Client: The target is an antibiotic biosynthesis monooxygenase from a Chloroflexota bacterium: METVAIVLSVGEDRVDEFEQGFREHELPVWQDLSGRGVLVRASLSRLAITFQRTPDATEYLVIAVFADSEGHHQHDSHPGFQAWNTLADAYQVREPLAFGGETILRVDA

The starting binder is a nanobody: QVQLVESGGGLVQAGGSLRLSCAASGAGSNFDVMTWFRQAPGKEREFVAAVGKILGTTTYLPSVKGRFTISRDNAKNTVYLQMSSLKPEDTAVYYCGGVQGYLFERPSHVNYWGQGTQVTVSS

This is the structural model for those sequences.
């Protein structure tokens, strides 16, 4: 099991377009990968609590948990993600901060 | 079809310098991150350096930081690795990698690979 965390930094004048595009293009990719047992769970959250902040940007936290260490590659190779990623370039004001690692402890509700 | 073509490898004496280039072409070759990995005989392919396309943010394998510089020219769709103060332990096949996404430190993160270019550092 592998957890990926990503901070996305979006131009403040592009927030509505970004959120709608994410719902329209990336959410179906998450649903497809979940249906195939690749993605255990995923979420997009508006970032509110942080020690560091990108000036003049609205930021988001993506959490994705994959069943194994190949899941992230399967997501990034997905045609729907590649199409969304191309569109999303227009909204981002910096490279995303991305973190990944083996999930060694977890609790589910 | 995406292609990555490395060049600039060769034989050099310890303390010397080399500059590697990797030209990317084809639909889908506008990568979020371009990388260099290397593989010494009998070892696994290891991350060397990466550069992002938006701000040109870089990261390096600690053992090469300060000696190697990665850069990219988005107009030419080309990534470079300037290698200085070369040591015999830098001897390896160097691979250019194209990453669609922002996780890049493992070989499994790389979507497309070049064919590799040999760098040999003699003592």
């Amino acid at each position: 099991m592998e957890t990926v965390a990503i901070v996305l930094s979006v131009g403040e004048d592009r927030v509505d377009e970004f959120e709608q595009g994410f719902r329209e293009h990336e959410l179906p990719v998450w649903q497809d990968l979940s249906g195939r047992g690749v993605l255990v769970r995923a979420s997009l959250s508006r970032l509110a609590i942080t020690f560091q902040r990108t000036p003049d940007a609205t930021e988001y936290l993506v959490i994705a948990v994959f069943a194994d260490s190949e899941g992230h590659h399967q997501h990034d190779s997905h045609p729907g993600f590649q199409a969304w990623n191309t569109l999303a370039d227009a909204y981002q004001v910096r490279e995303p901060l991305a973190f990944g690692g083996e999930t060694i402890l977890r609790v589910d509700a | 079809q995406v292609q990555l073509v490395e060049s600039g490898g060769g034989l050099v004496q310890a303390g010397g310098s080399l500059r590697l280039s990797c030209a990317a072409s084809g639909a889908g070759s506008n990568f979020d991150v371009m990388t260099w990995f290397r593989q010494a005989p009998g070892k696994e392919r290891e991350f060397v350096a990466a550069v992002g396309k938006i701000l040109g943010t870089t990261t390096y394998l600690p053992s090469v930081k300060g000696r190697f510089t990665i850069s990219r020219d988005n107009a030419k769709n080309t990534v470079y690795l300037q290698m200085s103060s070369l040591k015999p332990e830098d001897t390896a096949v160097y691979y250019c990698g194209g990453v669609q996404g922002y996780l890049f430190e493992r070989p499994s993160h790389v979507n497309y690979w070049g064919q590799g270019t040999q760098v040999t550092v003699s003592s």

Where do they meet?

Consultant: All structures and binding effects here come from computation rather than experiment. Numbering is sequential along each chain, not an antibody scheme. The binder's CDR1 loop lies by target Asn85 and Asp89, while CDR2 reaches Asp89 and the target loop around Glu95. CDR3 covers target helix residues such as His72, His73 and Gln82, and strand residues Val4, Ala98 and Phe99.

Client: What happens with G52M, I54L and L55M in CDR2, plus N111H in CDR3?

Consultant: This variant scores above the start and becomes the working design. Met52 and Met55 add packing against target Glu95, while Leu54 gains target Gln92 but loses a backbone hydrogen bond to Glu95. His111 trades a hydrogen bond to target Ser77 for packing against His73, Asp76 and Ser77. Broader packing may help, but no single mutation can take the credit.

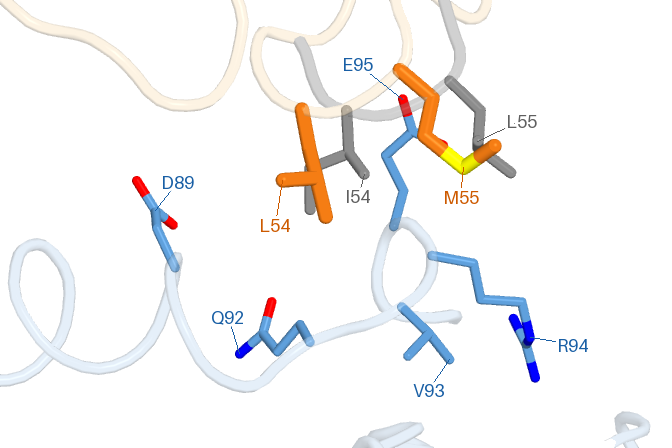
I54L and L55M by target Asp89 and Gln92 to Glu95, with old side chains gray, new ones orange and target residues blue. The close-ups each come from a single predicted structure, whose polar contacts are dashed; the description keeps to bonds found in a majority of the models.

Client: And D32N, in CDR1?

Consultant: It is predicted to bind far more tightly and joins the working design. Both side chains hydrogen-bond to target Asn85, but aspartate puts a negative charge near target Asp89. The neutral amide probably removes that repulsion while keeping the bond. Elsewhere, CDR2 gains some packing and CDR3 loses some.

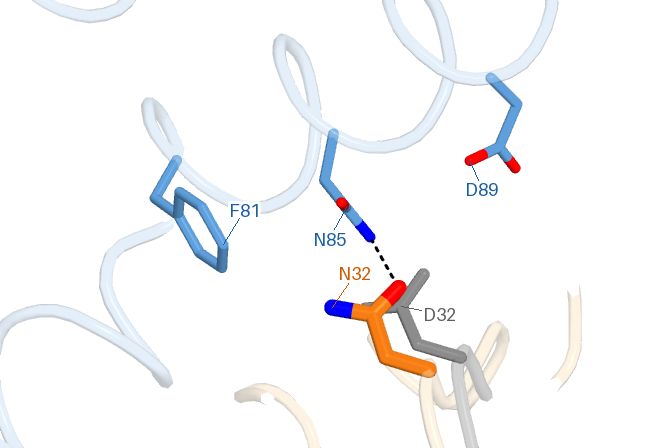
D32N with target Phe81, Asn85 and Asp89.

Client: How does Q100R fare in CDR3?

Consultant: It scores below the working design, so Gln100 stays. Glutamine rests against target Ser77 and Gln82; arginine exchanges Ser77 for Asp76 and hydrogen-bonds to Gln82. Those contacts do not explain the decline.

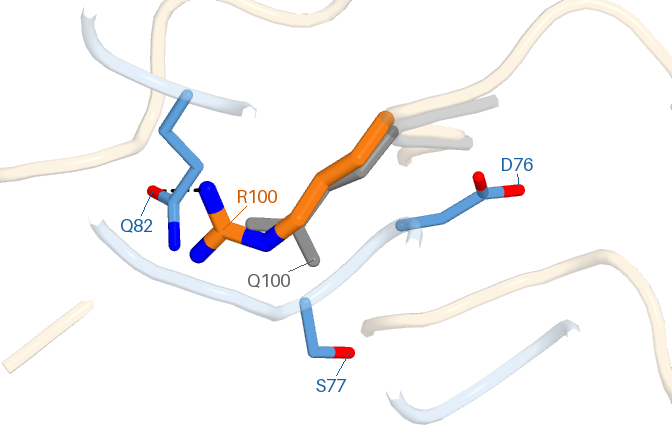
Q100R with target Asp76, Ser77 and Gln82.

Client: What about N30L in CDR1?

Consultant: It scores about the same and is not kept. Asn30 hydrogen-bonds to target Thr86, whereas leucine finds no lasting partner, so that bond seems dispensable.

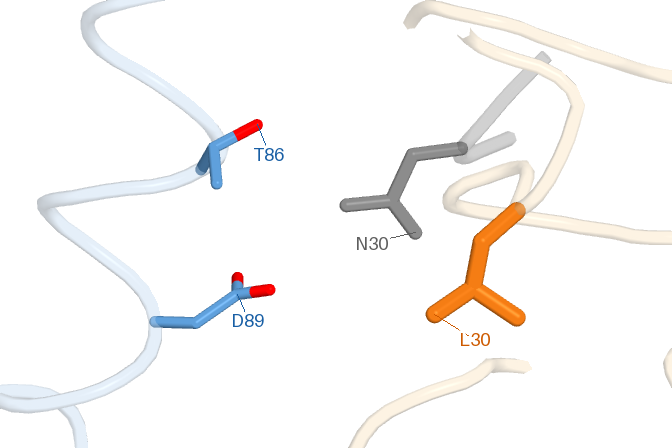
N30L near target Thr86 and Asp89.

Client: And M55N in CDR2?

Consultant: That is a poorer predicted binder. Asparagine keeps the backbone hydrogen bond and packing with target Glu95, but loses methionine's contacts with Val93 and Arg94. Binder Thr57 also stops packing against Glu95. A longer, nonpolar side chain seems to cover this loop better.

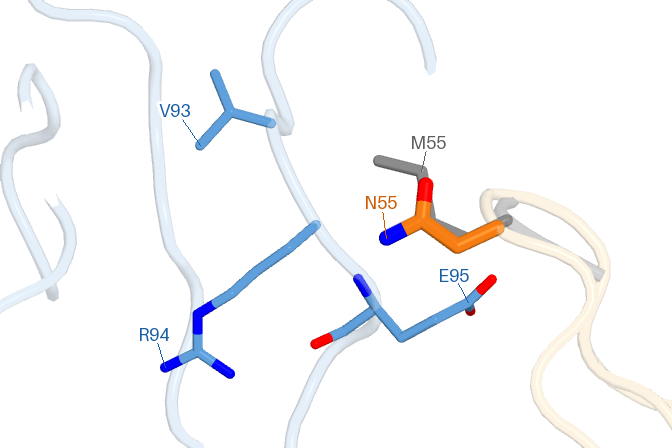
M55N beside target Val93, Arg94 and Glu95.

Client: What does G101V do in CDR3?

Consultant: It comes out far behind in the prediction. Gly101 only grazes target Asp76, and the valine variant cannot be placed reliably, so there are no new contacts to interpret. There may be too little room for a side chain, or the loop may need glycine's flexibility.

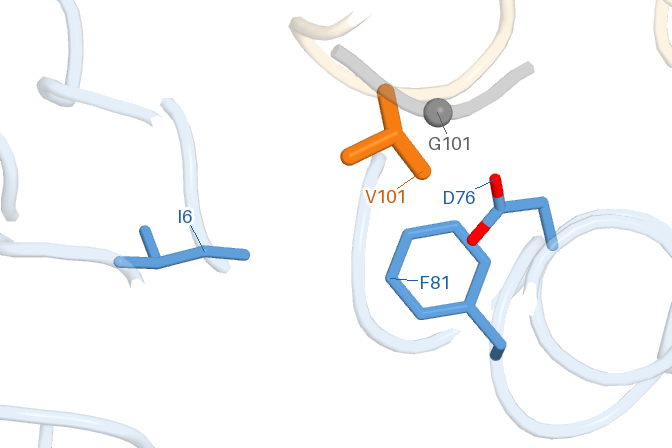
G101V with target Ile6, Asp76 and Phe81.

Client: And K53R in CDR2?

Consultant: The prediction is essentially unchanged, and Lys53 stays. Either positive side chain forms a salt bridge with target Asp89.

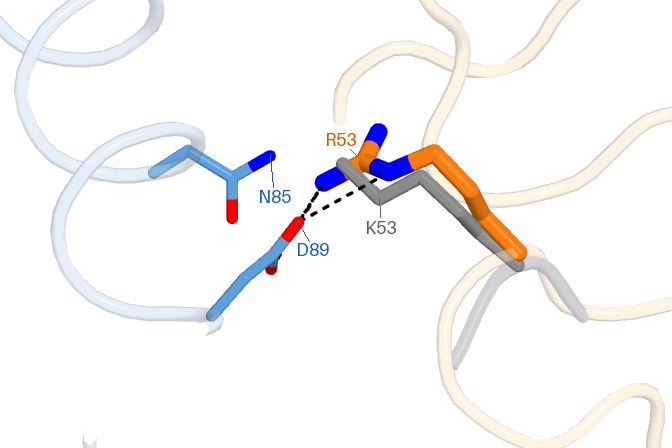
K53R with target Asn85 and Asp89.

Client: How about M52V in the same loop?

Consultant: It is inferior by the score. Valine still touches target Glu95, as methionine does, but binder Thr57 loses its packing there. The longer methionine may help seat that neighbor.

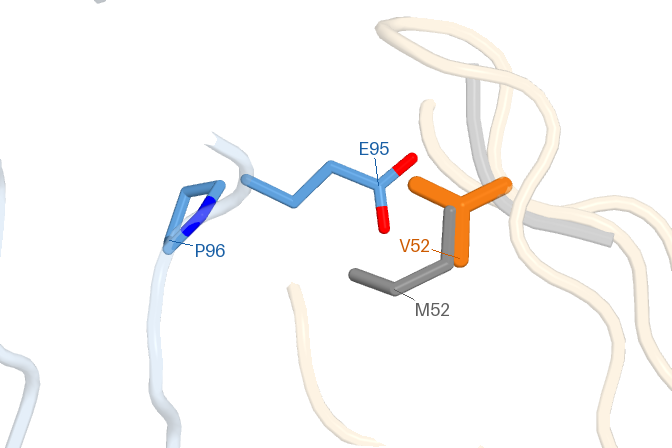
M52V beside target Glu95 and Pro96.

Client: Suppose L54E in CDR2 comes with Q100E, S108T and H109L in CDR3?

Consultant: The variant scores far below the working design, and no dependable bound arrangement emerges. In the working design, Leu54 lies against target Asp89, Gln92 and Glu95, and Gln100 against target Ser77 and Gln82. Ser108 has a backbone hydrogen bond with target His73, while binder His109 has no stable contact. New negative charges near an acidic surface are a plausible cause, though the mutations cannot be separated.

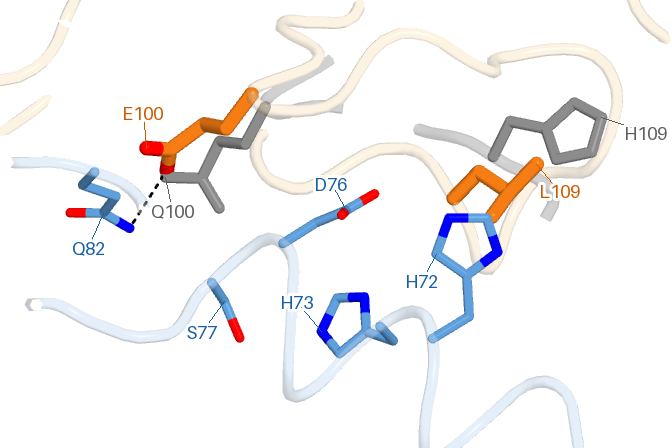
Q100E and H109L with target His72, His73, Asp76, Ser77 and Gln82.

Client: What if H111N restores the original CDR3 residue?

Consultant: It comes out about level, and His111 is retained. Histidine packs against target His73 and Asp76, which asparagine only brushes. This suggests that the first variant's gain owes more to its CDR2 mutations.

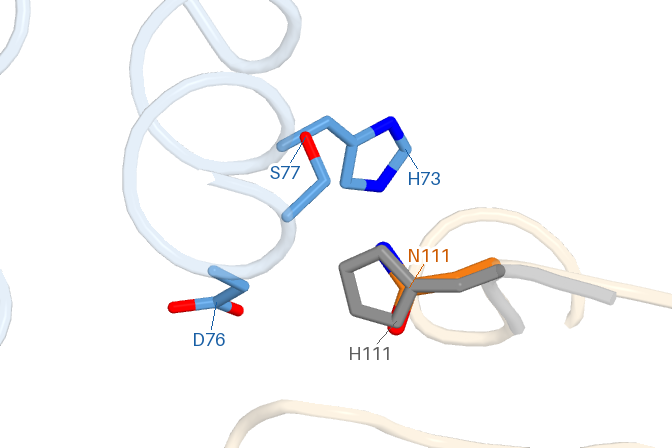
H111N near target His73, Asp76 and Ser77.

Client: And G101M in CDR3?

Consultant: It is predicted to bind far more weakly. Methionine packs against target Ile6 and Asp76, but binder Gln100 loses target Ser77, and binder Tyr102 loses its hydrogen bond to target Asn85. Bulk here apparently disturbs the neighbors, which would also fit the valine result.

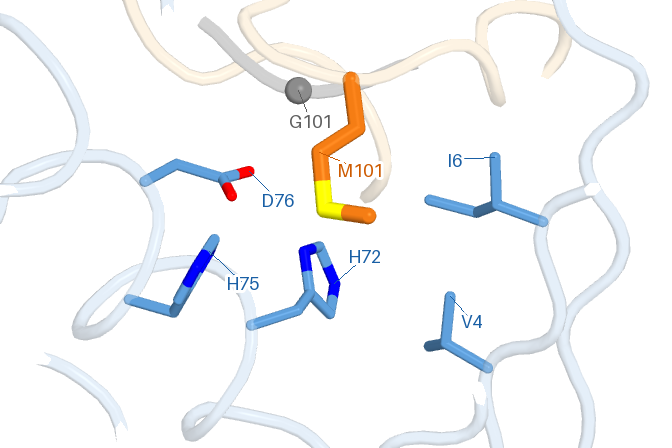
G101M among target Val4, Ile6, His72, His75 and Asp76.

Client: What of N30D, M52T, G101D and S108E, across all three loops?

Consultant: Together they come out behind in the prediction. Asp30 keeps the bond to target Thr86, and Glu108 the backbone bond to target His73. Thr52 adds a hydrogen bond to target Glu95, and Asp101 one to target His72. However, the new aspartates sit near target Asp89 and Asp76, and binder Gly56 and Thr57 lose their backbone bonds to Glu95. Repulsion and shifted loops may outweigh the gains, but no one mutation can be blamed.

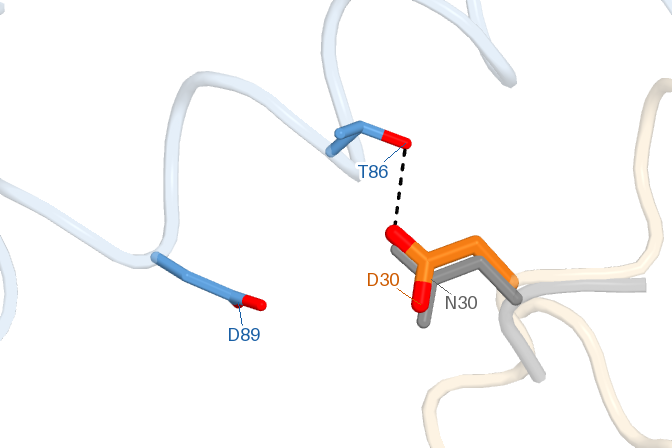
N30D with target Thr86 and Asp89.

Client: How does H111Y do in CDR3?

Consultant: It roughly ties with the working design and is not adopted. Tyrosine keeps target His73, loses Asp76 and hydrogen-bonds to the backbone of target Ser69. Binder Tyr102 and Tyr112 also gain packing, without evident benefit. Position 111 looks tolerant.

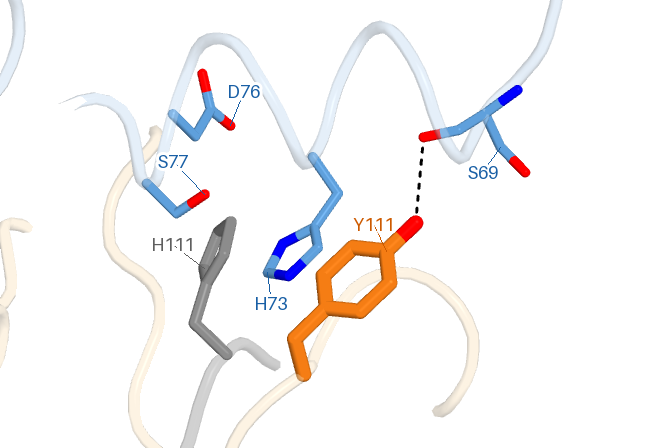
H111Y with target Ser69, His73, Asp76 and Ser77.

Client: And G56N in CDR2?

Consultant: It scores much the same, so Gly56 stays. The hydrogen bond to target Glu95 survives, presumably because it uses the backbone. Binder Leu54 loses contact with Glu95 at no apparent cost.

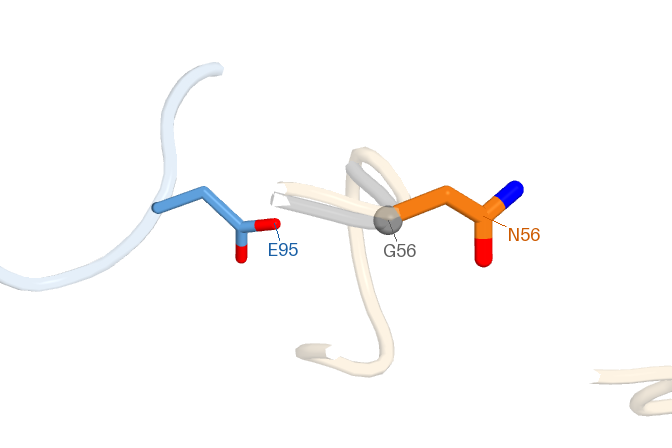
G56N beside target Glu95.

Client: What does L103V do in CDR3?

Consultant: It gives a poorer predicted binder. Leu103 lies against target His72, Ala98 and Phe99, while valine scarcely reaches Ala98. The shorter side chain probably leaves this largely nonpolar patch uncovered.

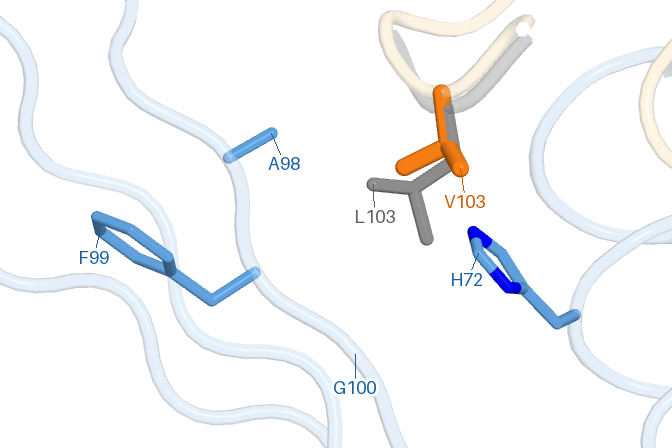
L103V with target His72, Ala98, Phe99 and Gly100.

Client: And L103F?

Consultant: It is superior by the score and enters the working design. Phenylalanine keeps leucine's contacts and adds target Val4 and Gly100. Its broad ring seems to fill the patch better, although binder Leu54 and His111 lose packing against target Glu95 and Asp76, respectively.

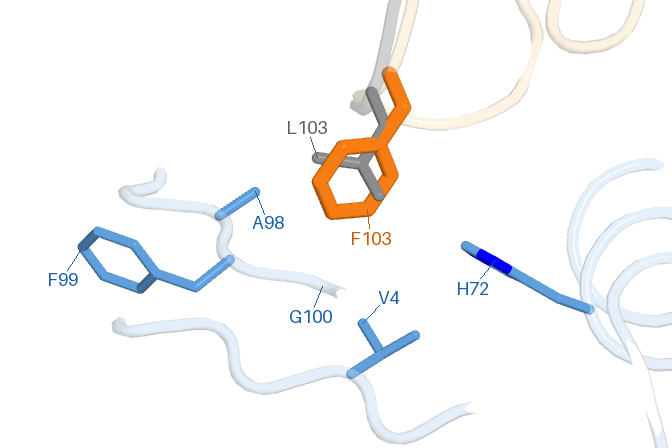
L103F with target Val4, His72, Ala98, Phe99 and Gly100.

Client: Which design is best overall?

Consultant: The one carrying D32N, G52M, I54L, L55M, L103F and N111H: QVQLVESGGGLVQAGGSLRLSCAASGAGSNFNVMTWFRQAPGKEREFVAAVMKLMGTTTYLPSVKGRFTISRDNAKNTVYLQMSSLKPEDTAVYYCGGVQGYFFERPSHVHYWGQGTQVTVSS

It scores far above the start, and its interface is predicted with confidence.

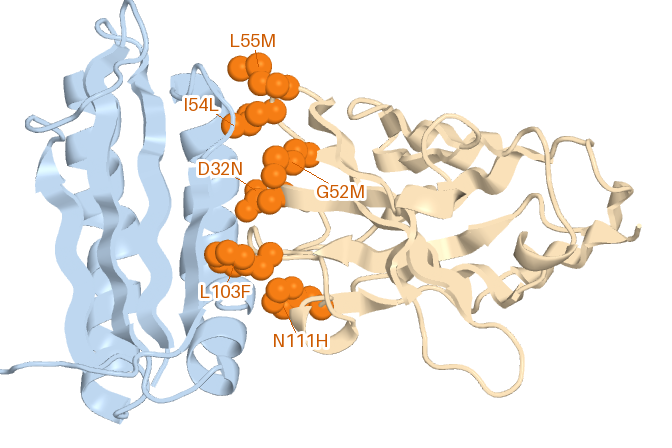
The final complex, with the target pale blue, the binder pale orange and side chains that differ from the start as orange spheres.

Client: So what does this target want from a binder?

Consultant: Near target Asp89, the predictions favor a neutral hydrogen-bonding asparagine at binder position 32, with lysine or arginine serving equally at 53. They favor long, nonpolar methionines at 52 and 55 along the target's Glu95 loop, where binder residues 55 to 57 make backbone hydrogen bonds.

In CDR3, they prefer glutamine at 100, glycine at 101 and a large aromatic ring at 103 against the target's strand residues. Binder Tyr102 also spans target Ile6, Pro96, Ala98 and Asn85, though no variant tests it. Binder positions 30, 56 and 111 tolerate the single substitutions tried.

The predictions argue against bulk at 101, shorter side chains at 52, 55 or 103, and acidic residues beside the target's own negative charges.